# Binding a bacterial cupin: strands and a loop proline

A proline, its side chain closed into a rigid nonpolar ring, sits in a loop beside a patch of mostly hydrophobic strand residues. This is the site on the target, a bacterial cupin domain-containing protein, and the binder is a helical miniprotein of 88 residues. All structures here are modelled, and every effect comes from comparing computed interfaces rather than from measurement.

Target sequence: MTGSAKATVFIDNEKVIVTEYRFGVGDNTGWHRHGHDYVVVPLMDGKVKLVTKDGDSIAEMKKGVPYFRSEGVEHDVINANDGEYAFIEIELK

Starting binder: SPVKDAAFITQDIVGDLIEQLSGLVDLMTDEEKKIFDEVKVRYEKNSGYFNKRADKLSEKQEENVLVDLIFFMVKLLKIQGGIQERNN

Backbone model:
């Protein structure tokens, strides 16, 4: 077993990519760079650890409260909760 | 359908953002005000169309509604972020 989040693509068309990321405890996305602007929609309250070149931080997430980030963000995202976590990521082509 | 359900949820999120930002117009730039007004008009048209026809839409039509709502949400989040940054 790897500690990788499970990505499920719901929509991939000419305008958007809509993906669910679901994490077991301690799971991570792996290091990646975002090639598109994107929105995150948390599916539950919780927190993730963001690992970047400039250091680590904790992002607090509120169910149903979205946030936007510009393309070029490069990080690893780690489930920092005591249980399963999930969010929707919407990439804007 | 899951796409229709997502569209209703996204519609609610966009509506909430519009309501919240309507109280903050005096903190918007001129460009942000223009975008906000355009989003409000388009959201009302999209909501009218979707709410009246939700049970009659194909999955592709539901997807198109959802994609429009996503872009409304993006524009509103950018305005909100700009206000927050300038009022930090």
């Amino acid at each position: 077993m790897t500690g990788s989040a499970k990505a499920t693509v719901f929509i991939d068309n000419e305008k958007v990519i809509v993906t669910e990321y679901r994490f077991g405890v301690g799971d991570n996305t792996g290091w990646h760079r975002h090639g598109h602007d994107y929105v995150v929609v948390p599916l539950m309250d919780g927190k993730v650890k963001l690992v970047t070149k400039d250091g680590d931080s904790i992002a607090e997430m509120k169910k149903g409260v979205p946030y936007f980030r510009s393309e070029g963000v490069e990080h690893d995202v780690i489930n920092a909760n005591d249980g399963e976590y999930a969010f929707i990521e919407i990439e804007l082509k | 359908s899951p796409v229709k359900d997502a569209a209703f949820i996204t519609q609610d999120i966009v509506g909430d953002l519009i309501e919240q930002l309507s109280g903050l117009v005096d903190l918007m730039t001129d460009e942000e005000k223009k975008i906000f007004d355009e989003v409000k008009v388009r959201y009302e048209k999209n909501s009218g169309y979707f709410n009246k026809r939700a049970d009659k839409l194909s999955e592709k039509q539901e997807e198109n509604v959802l994609v429009d709502l996503i872009f409304f949400m993006v524009k509103l989040l950018k305005i909100q972020g700009g206000i927050q940054e300038r009022n930090n």

The binder begins with most of its contacts on helix 3, which runs from the target's Ile11 and Lys15 across to that proline, Pro66, and nearby Phe68. Helix 1 also meets Pro66, through the binder's Ile13. Each variant is compared with the baseline, the best design up to that point.

## The face of helix 3

F71I and K78R in the binder, when compared with the baseline, produce looser predicted binding. In the baseline, Phe71 lies against the target's Lys15, Val16 and Leu92, and Lys78 against its Phe68. The variant cannot be placed reliably. Isoleucine may cover less surface than the aromatic ring, but the effects of the two swaps cannot be separated.

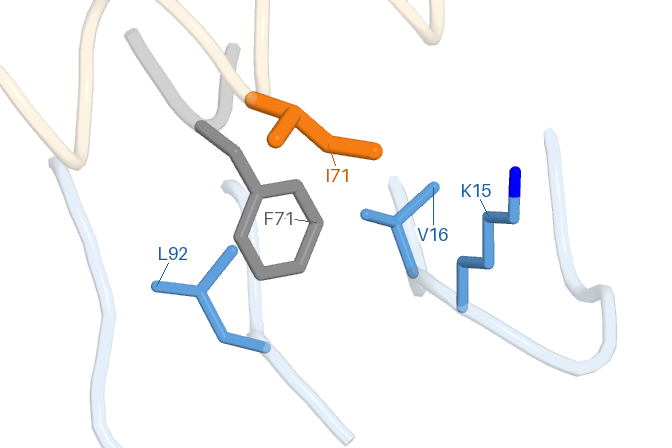
F71I near the target's Lys15, Val16 and Leu92, with the old side chain gray, the new one orange and target residues blue. Only one of the repeated predictions is pictured each time, with dashes for its possible hydrogen bonds; a bond that most other predictions lack is treated as absent in the text.

Of the two, the baseline and the variant carrying E63Q and L77Y, the better predicted binder is the baseline. Its Glu63 rests on the target's Ile11, and its Leu77 on Val39, Pro66 and Phe68. With both replaced, the binding position becomes uncertain. Glutamine removes a charge and tyrosine adds bulk, and either could be responsible.

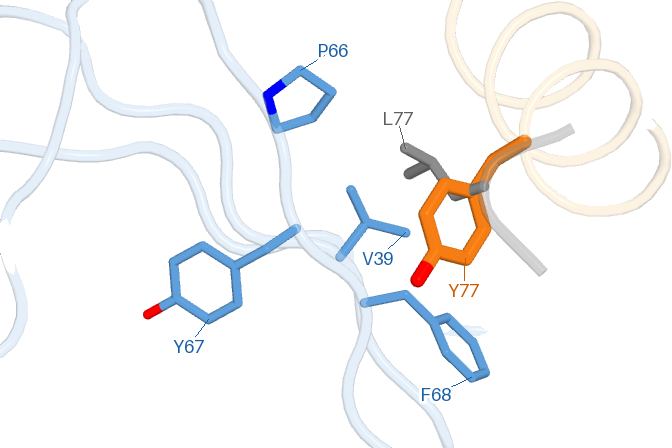
L77Y beside the target's Val39, Pro66, Tyr67 and Phe68.

The E63M and L66Q mutant looks like a step backward in the model. Both binder positions start near the target's Ile11, Glu63 in steady contact and Leu66 only grazing it. The pair makes one position nonpolar and the other polar, and no dependable arrangement emerges to show which matters.

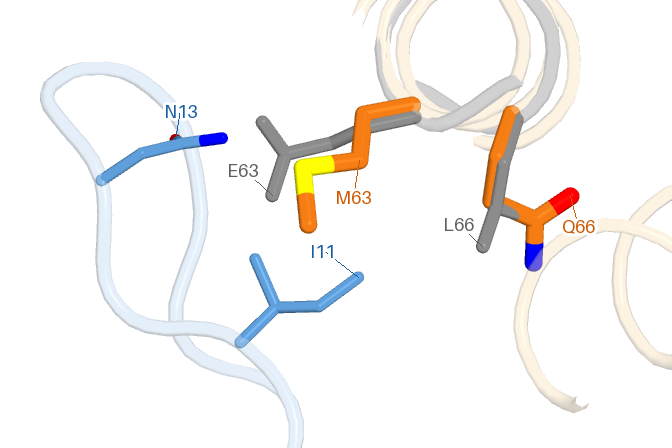
E63M and L66Q, overlaid on the earlier design's pose, near the target's Ile11 and Asn13.

## The start of helix 1 and the contacts near Ile11

The D5M change seems to do nothing to predicted binding, and the baseline stays. Neither aspartate nor methionine at this helix 1 position keeps contact with the target, so the added nonpolar surface presumably has nothing to lie against.

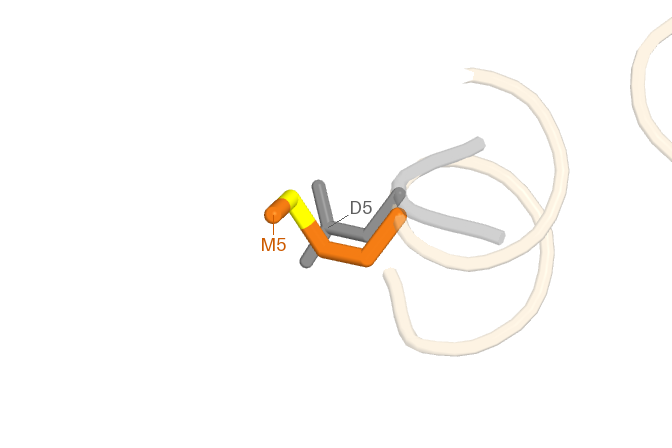
D5M in the binder, with no target residue close enough to draw.

When you put E63A into the binder, predicted affinity for the target falls. Alanine cuts away most of the side chain that lies on the target's Ile11, and the complex no longer settles into a clear arrangement. This swap stands alone, so it suggests that Glu63 contributes through its length, its carboxylate or both.

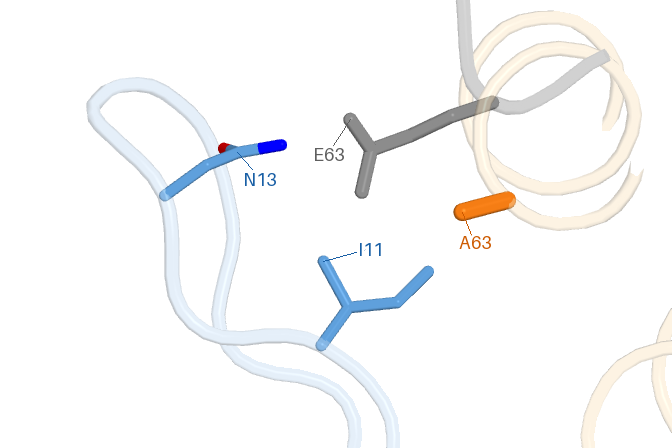
E63A near the target's Ile11 and Asn13.

It seems that the variant with V67L and K78R binds less strongly than the baseline in the prediction. The binder's Val67 normally touches the target's Lys15, and its Lys78 touches Phe68. Both swaps look conservative, yet the binder's placement is left in doubt. K78R has now been part of two unfavorable pairs, which does not establish it as the cause.

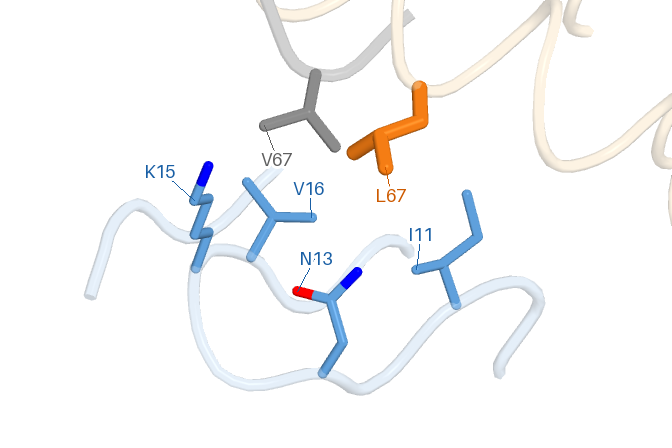
V67L near the target's Ile11, Asn13, Lys15 and Val16.

A6V and N46T together produce much tighter predicted binding, and both enter the baseline. Ala6 on helix 1 has no lasting contact, whereas valine reaches the target's Phe10. Position 46 on helix 2 makes no steady contact as either residue. Elsewhere, the binder's Val3 gains the target's Ile11 and its Ile70 gains Val16, while its Leu77 loses Phe68.

Valine against an aromatic ring is a plausible source of the gain, since it buries nonpolar surface that alanine cannot reach. Neither swap is tested alone, however, so the credit belongs to the pair.

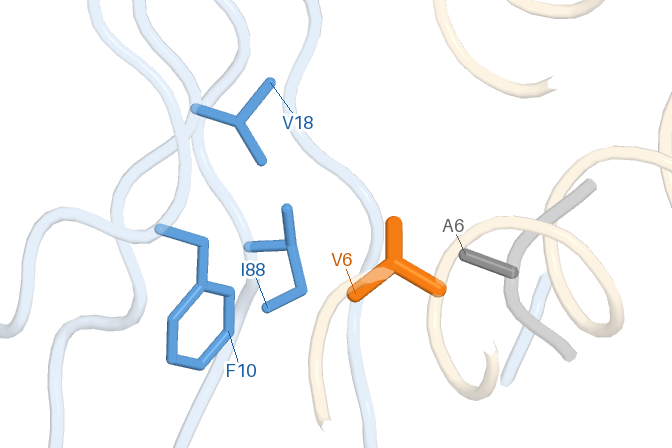
A6V near the target's Phe10, Val18 and Ile88.

## The Pro66 patch and a binder loop

Between the baseline and the M73R variant, the model favors the baseline by a wide margin. Met73 on helix 3 nestles against the target's Val39 and Pro66, while the arginine variant has no trustworthy placement. Those nonpolar partners suit a flexible hydrophobic chain and probably cannot compensate for burying a positive charge.

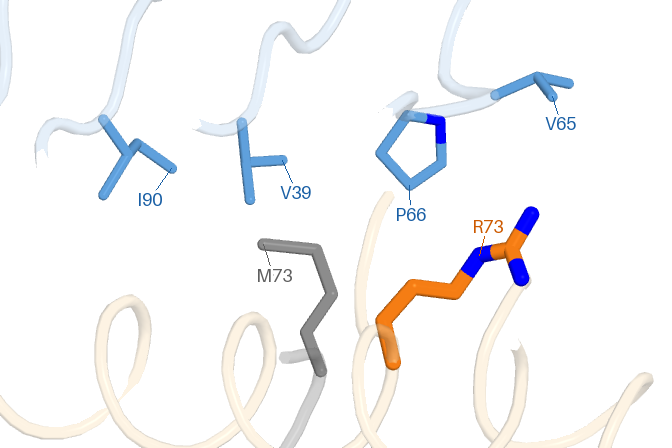
M73R near the target's Val39, Val65, Pro66 and Ile90.

Honestly, the I13V mutant looks like a wash for predicted binding, so isoleucine stays. The binder's Ile13 touches the target's Val41, Gly64 and Pro66. Valine, one carbon smaller, keeps Gly64 and Pro66 but lets go of Val41, and the binder's Lys78 also leaves Phe68. The two lost contacts appear to be dispensable here.

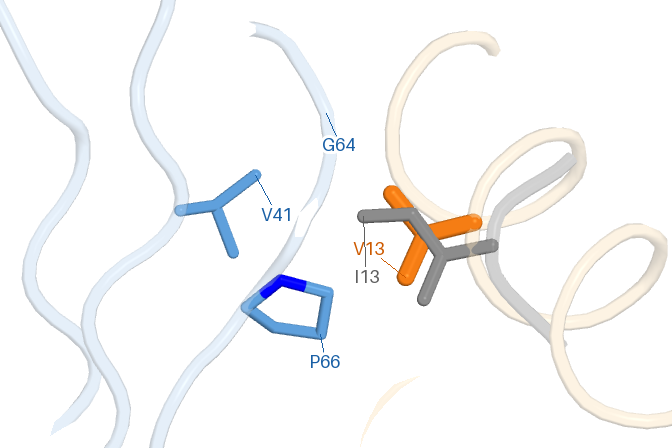
I13V beside the target's Val41, Gly64 and Pro66.

The D55E change seems to help predicted binding a great deal, and it is carried forward. Position 55 lies in a binder loop and has no steady contact with the target before or after. The swap keeps the charge and adds one methylene. An effect on the binder's own shape is possible, but the contacts do not explain the result.

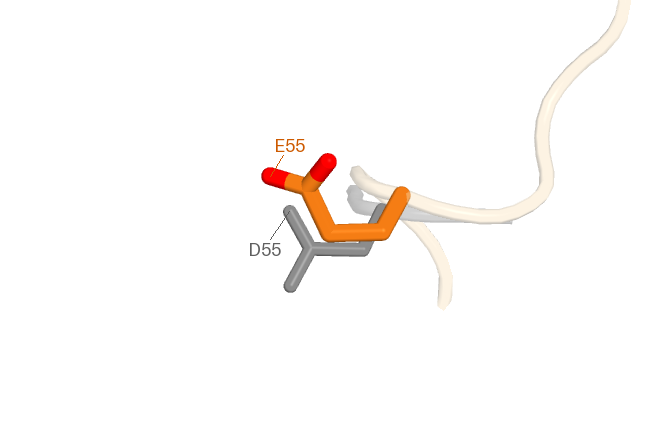
D55E in the binder, with no target residue within drawing range.

## Helix 3, from Asn13 to Val39 on the target

When you put F71Q into the binder, predicted affinity falls sharply. Phe71 in this baseline covers the target's Val16 and Leu92, whereas glutamine loses both and merely brushes Lys15. A polar amide is probably a poor substitute for a broad ring on these aliphatic side chains. That reading is consistent with the earlier F71I pair, which also removes the ring.

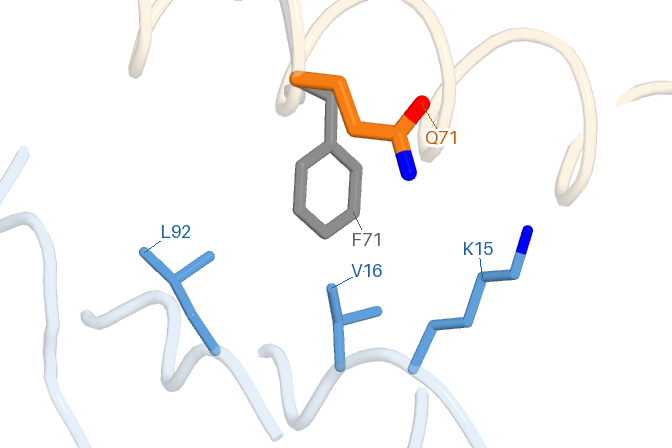
F71Q near the target's Lys15, Val16 and Leu92.

The variant with E63W and M73S is predicted to bind far less strongly than the baseline. By now the binder's Glu63 lies against the target's Ile11 and Asn13 and forms a hydrogen bond with Asn13, while its Met73 covers Val39 and Pro66. Tryptophan removes the carboxylate and serine removes most of a hydrophobic side chain. The model finds no convincing fit, and either swap could account for that.

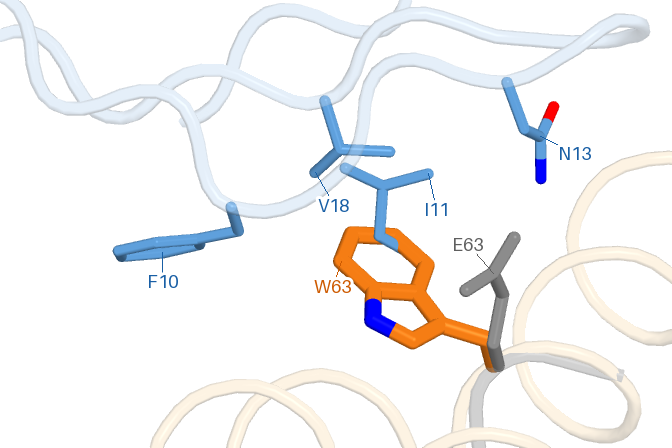
E63W, overlaid on the earlier design's pose, near the target's Phe10, Ile11, Asn13 and Val18.

L77Y on its own, when compared with the baseline, produces much looser predicted binding. Leu77 fits against the target's Val39 and Pro66, and with tyrosine there the docking becomes unreliable. The longer, rigid ring and its hydroxyl may not suit the space that leucine fills. This swap could also have been enough to set back the earlier pair with E63Q.

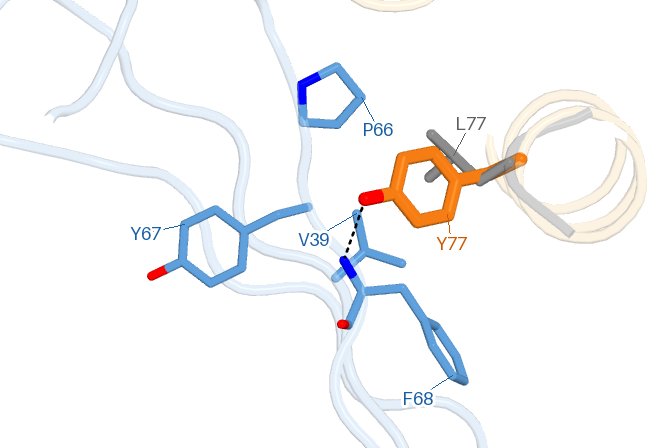
L77Y as a single swap, near the target's Val39, Pro66, Tyr67 and Phe68.

Of the baseline and the E63F variant, the better predicted binder is by far the baseline. Phenylalanine might seem a good partner for the target's Ile11, but its ring cannot reproduce the hydrogen bond from Glu63 to Asn13, and no well-defined complex results. Since alanine also fares poorly, the position appears to need glutamate's combination of reach and a polar tip.

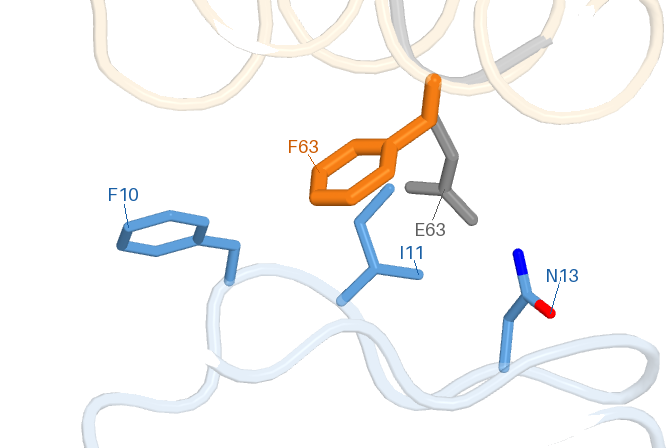
E63F, overlaid on the earlier design's pose, near the target's Phe10, Ile11 and Asn13.

## Where helices 1 and 3 meet Val41 and Pro66

The I13W and E63S mutant looks like a large step backward in the prediction. The binder's Ile13 normally sits against the target's Val41, Gly64 and Pro66, and its Glu63 against Ile11 and Asn13. The variant's position is unresolved. Tryptophan may crowd one end of the site and serine may fall short at the other, but their shares are unknown.

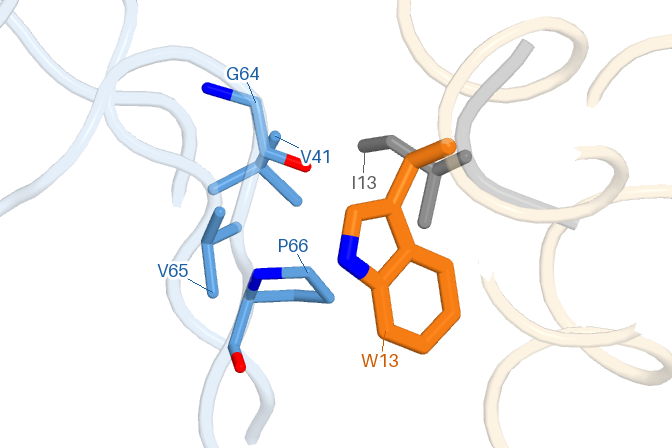
I13W near the target's Val41, Gly64, Val65 and Pro66.

The T10I change seems to help predicted binding, and it joins the baseline. Thr10 on helix 1 has no consistent contact, while isoleucine rests on the target's Val41. The swap keeps threonine's branched shape, drops the hydroxyl and extends the hydrocarbon, which likely lets it cover this nonpolar strand residue.

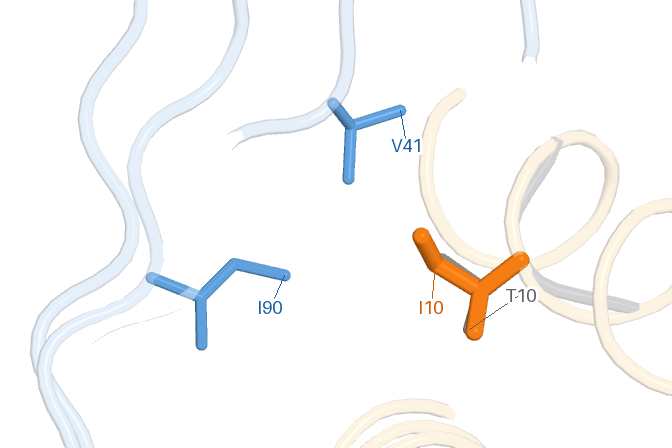
T10I near the target's Val41 and Ile90.

When you put I13F into the binder, predicted affinity drops steeply. Ile13 in this baseline touches the target's Gly64 and Pro66, but phenylalanine keeps only Pro66. The binder's Leu77 also loses both Val39 and Pro66, suggesting that the larger ring pushes helix 3 off this patch. Limited room would also fit the tolerated valine and the unfavorable pair containing tryptophan.

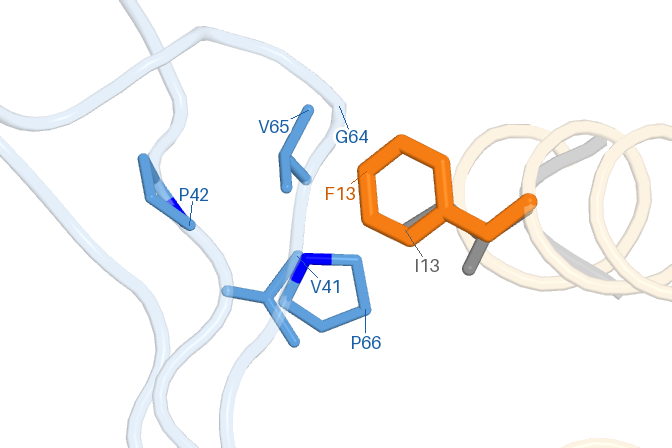
I13F near the target's Val41, Pro42, Gly64, Val65 and Pro66.

It seems that the L77A variant binds much less strongly than the baseline in the model. Alanine holds neither of leucine's target partners, Val39 and Pro66, and farther along the helix the binder's Ile70 loses Val16. Taken with L77Y, this suggests a narrow size preference, with alanine too short and tyrosine too bulky or polar.

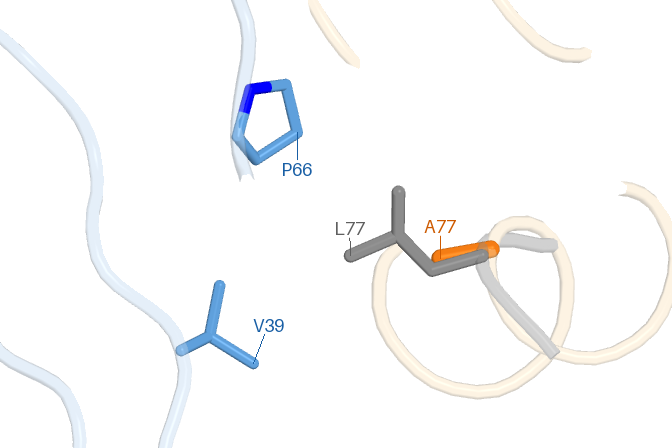
L77A beside the target's Val39 and Pro66.

## The interface as a whole

The best design carries A6V, T10I, N46T and D55E. It is predicted to bind far better than the start, and its interface is modelled with confidence.

Final binder: SPVKDVAFIIQDIVGDLIEQLSGLVDLMTDEEKKIFDEVKVRYEKTSGYFNKRAEKLSEKQEENVLVDLIFFMVKLLKIQGGIQERNN

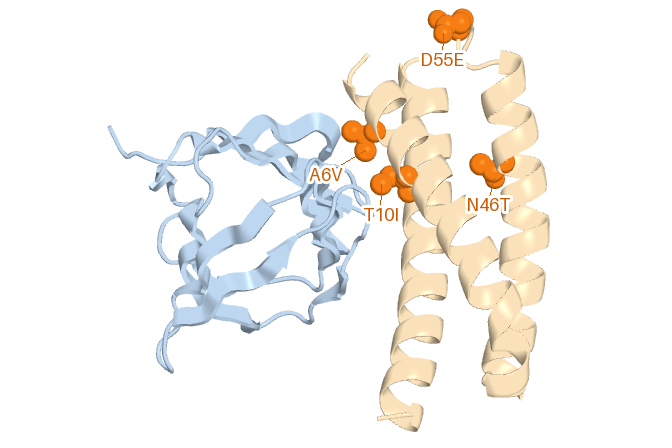
The whole final complex, with the target pale blue, the binder pale orange and side chains that differ from the start as orange spheres.

The predictions favor a largely hydrophobic binder face with one polar anchor. On helix 3, they favor glutamate at 63 against the target's Ile11 and Asn13, phenylalanine at 71 over Val16 and Leu92, and methionine at 73 and leucine at 77 against Val39 and Pro66. The binder's Leu66, Val67, Ile70 and Val74 complete that face, though none is tested alone.

On helix 1, the model prefers compact, branched nonpolar side chains: isoleucine at 10 for the target's Val41, and isoleucine or valine at 13 for Gly64 and Pro66. Val6, against the target's Phe10, is supported only together with Thr46. The binder's Glu55 is also favored, for reasons the contacts leave open.

The changes the predictions argue against are replacing the binder's Glu63, putting a polar amide at 71 or a positive charge at 73, shrinking Leu77 to alanine, and adding aromatic bulk at 13 or 77 beside the target's Pro66.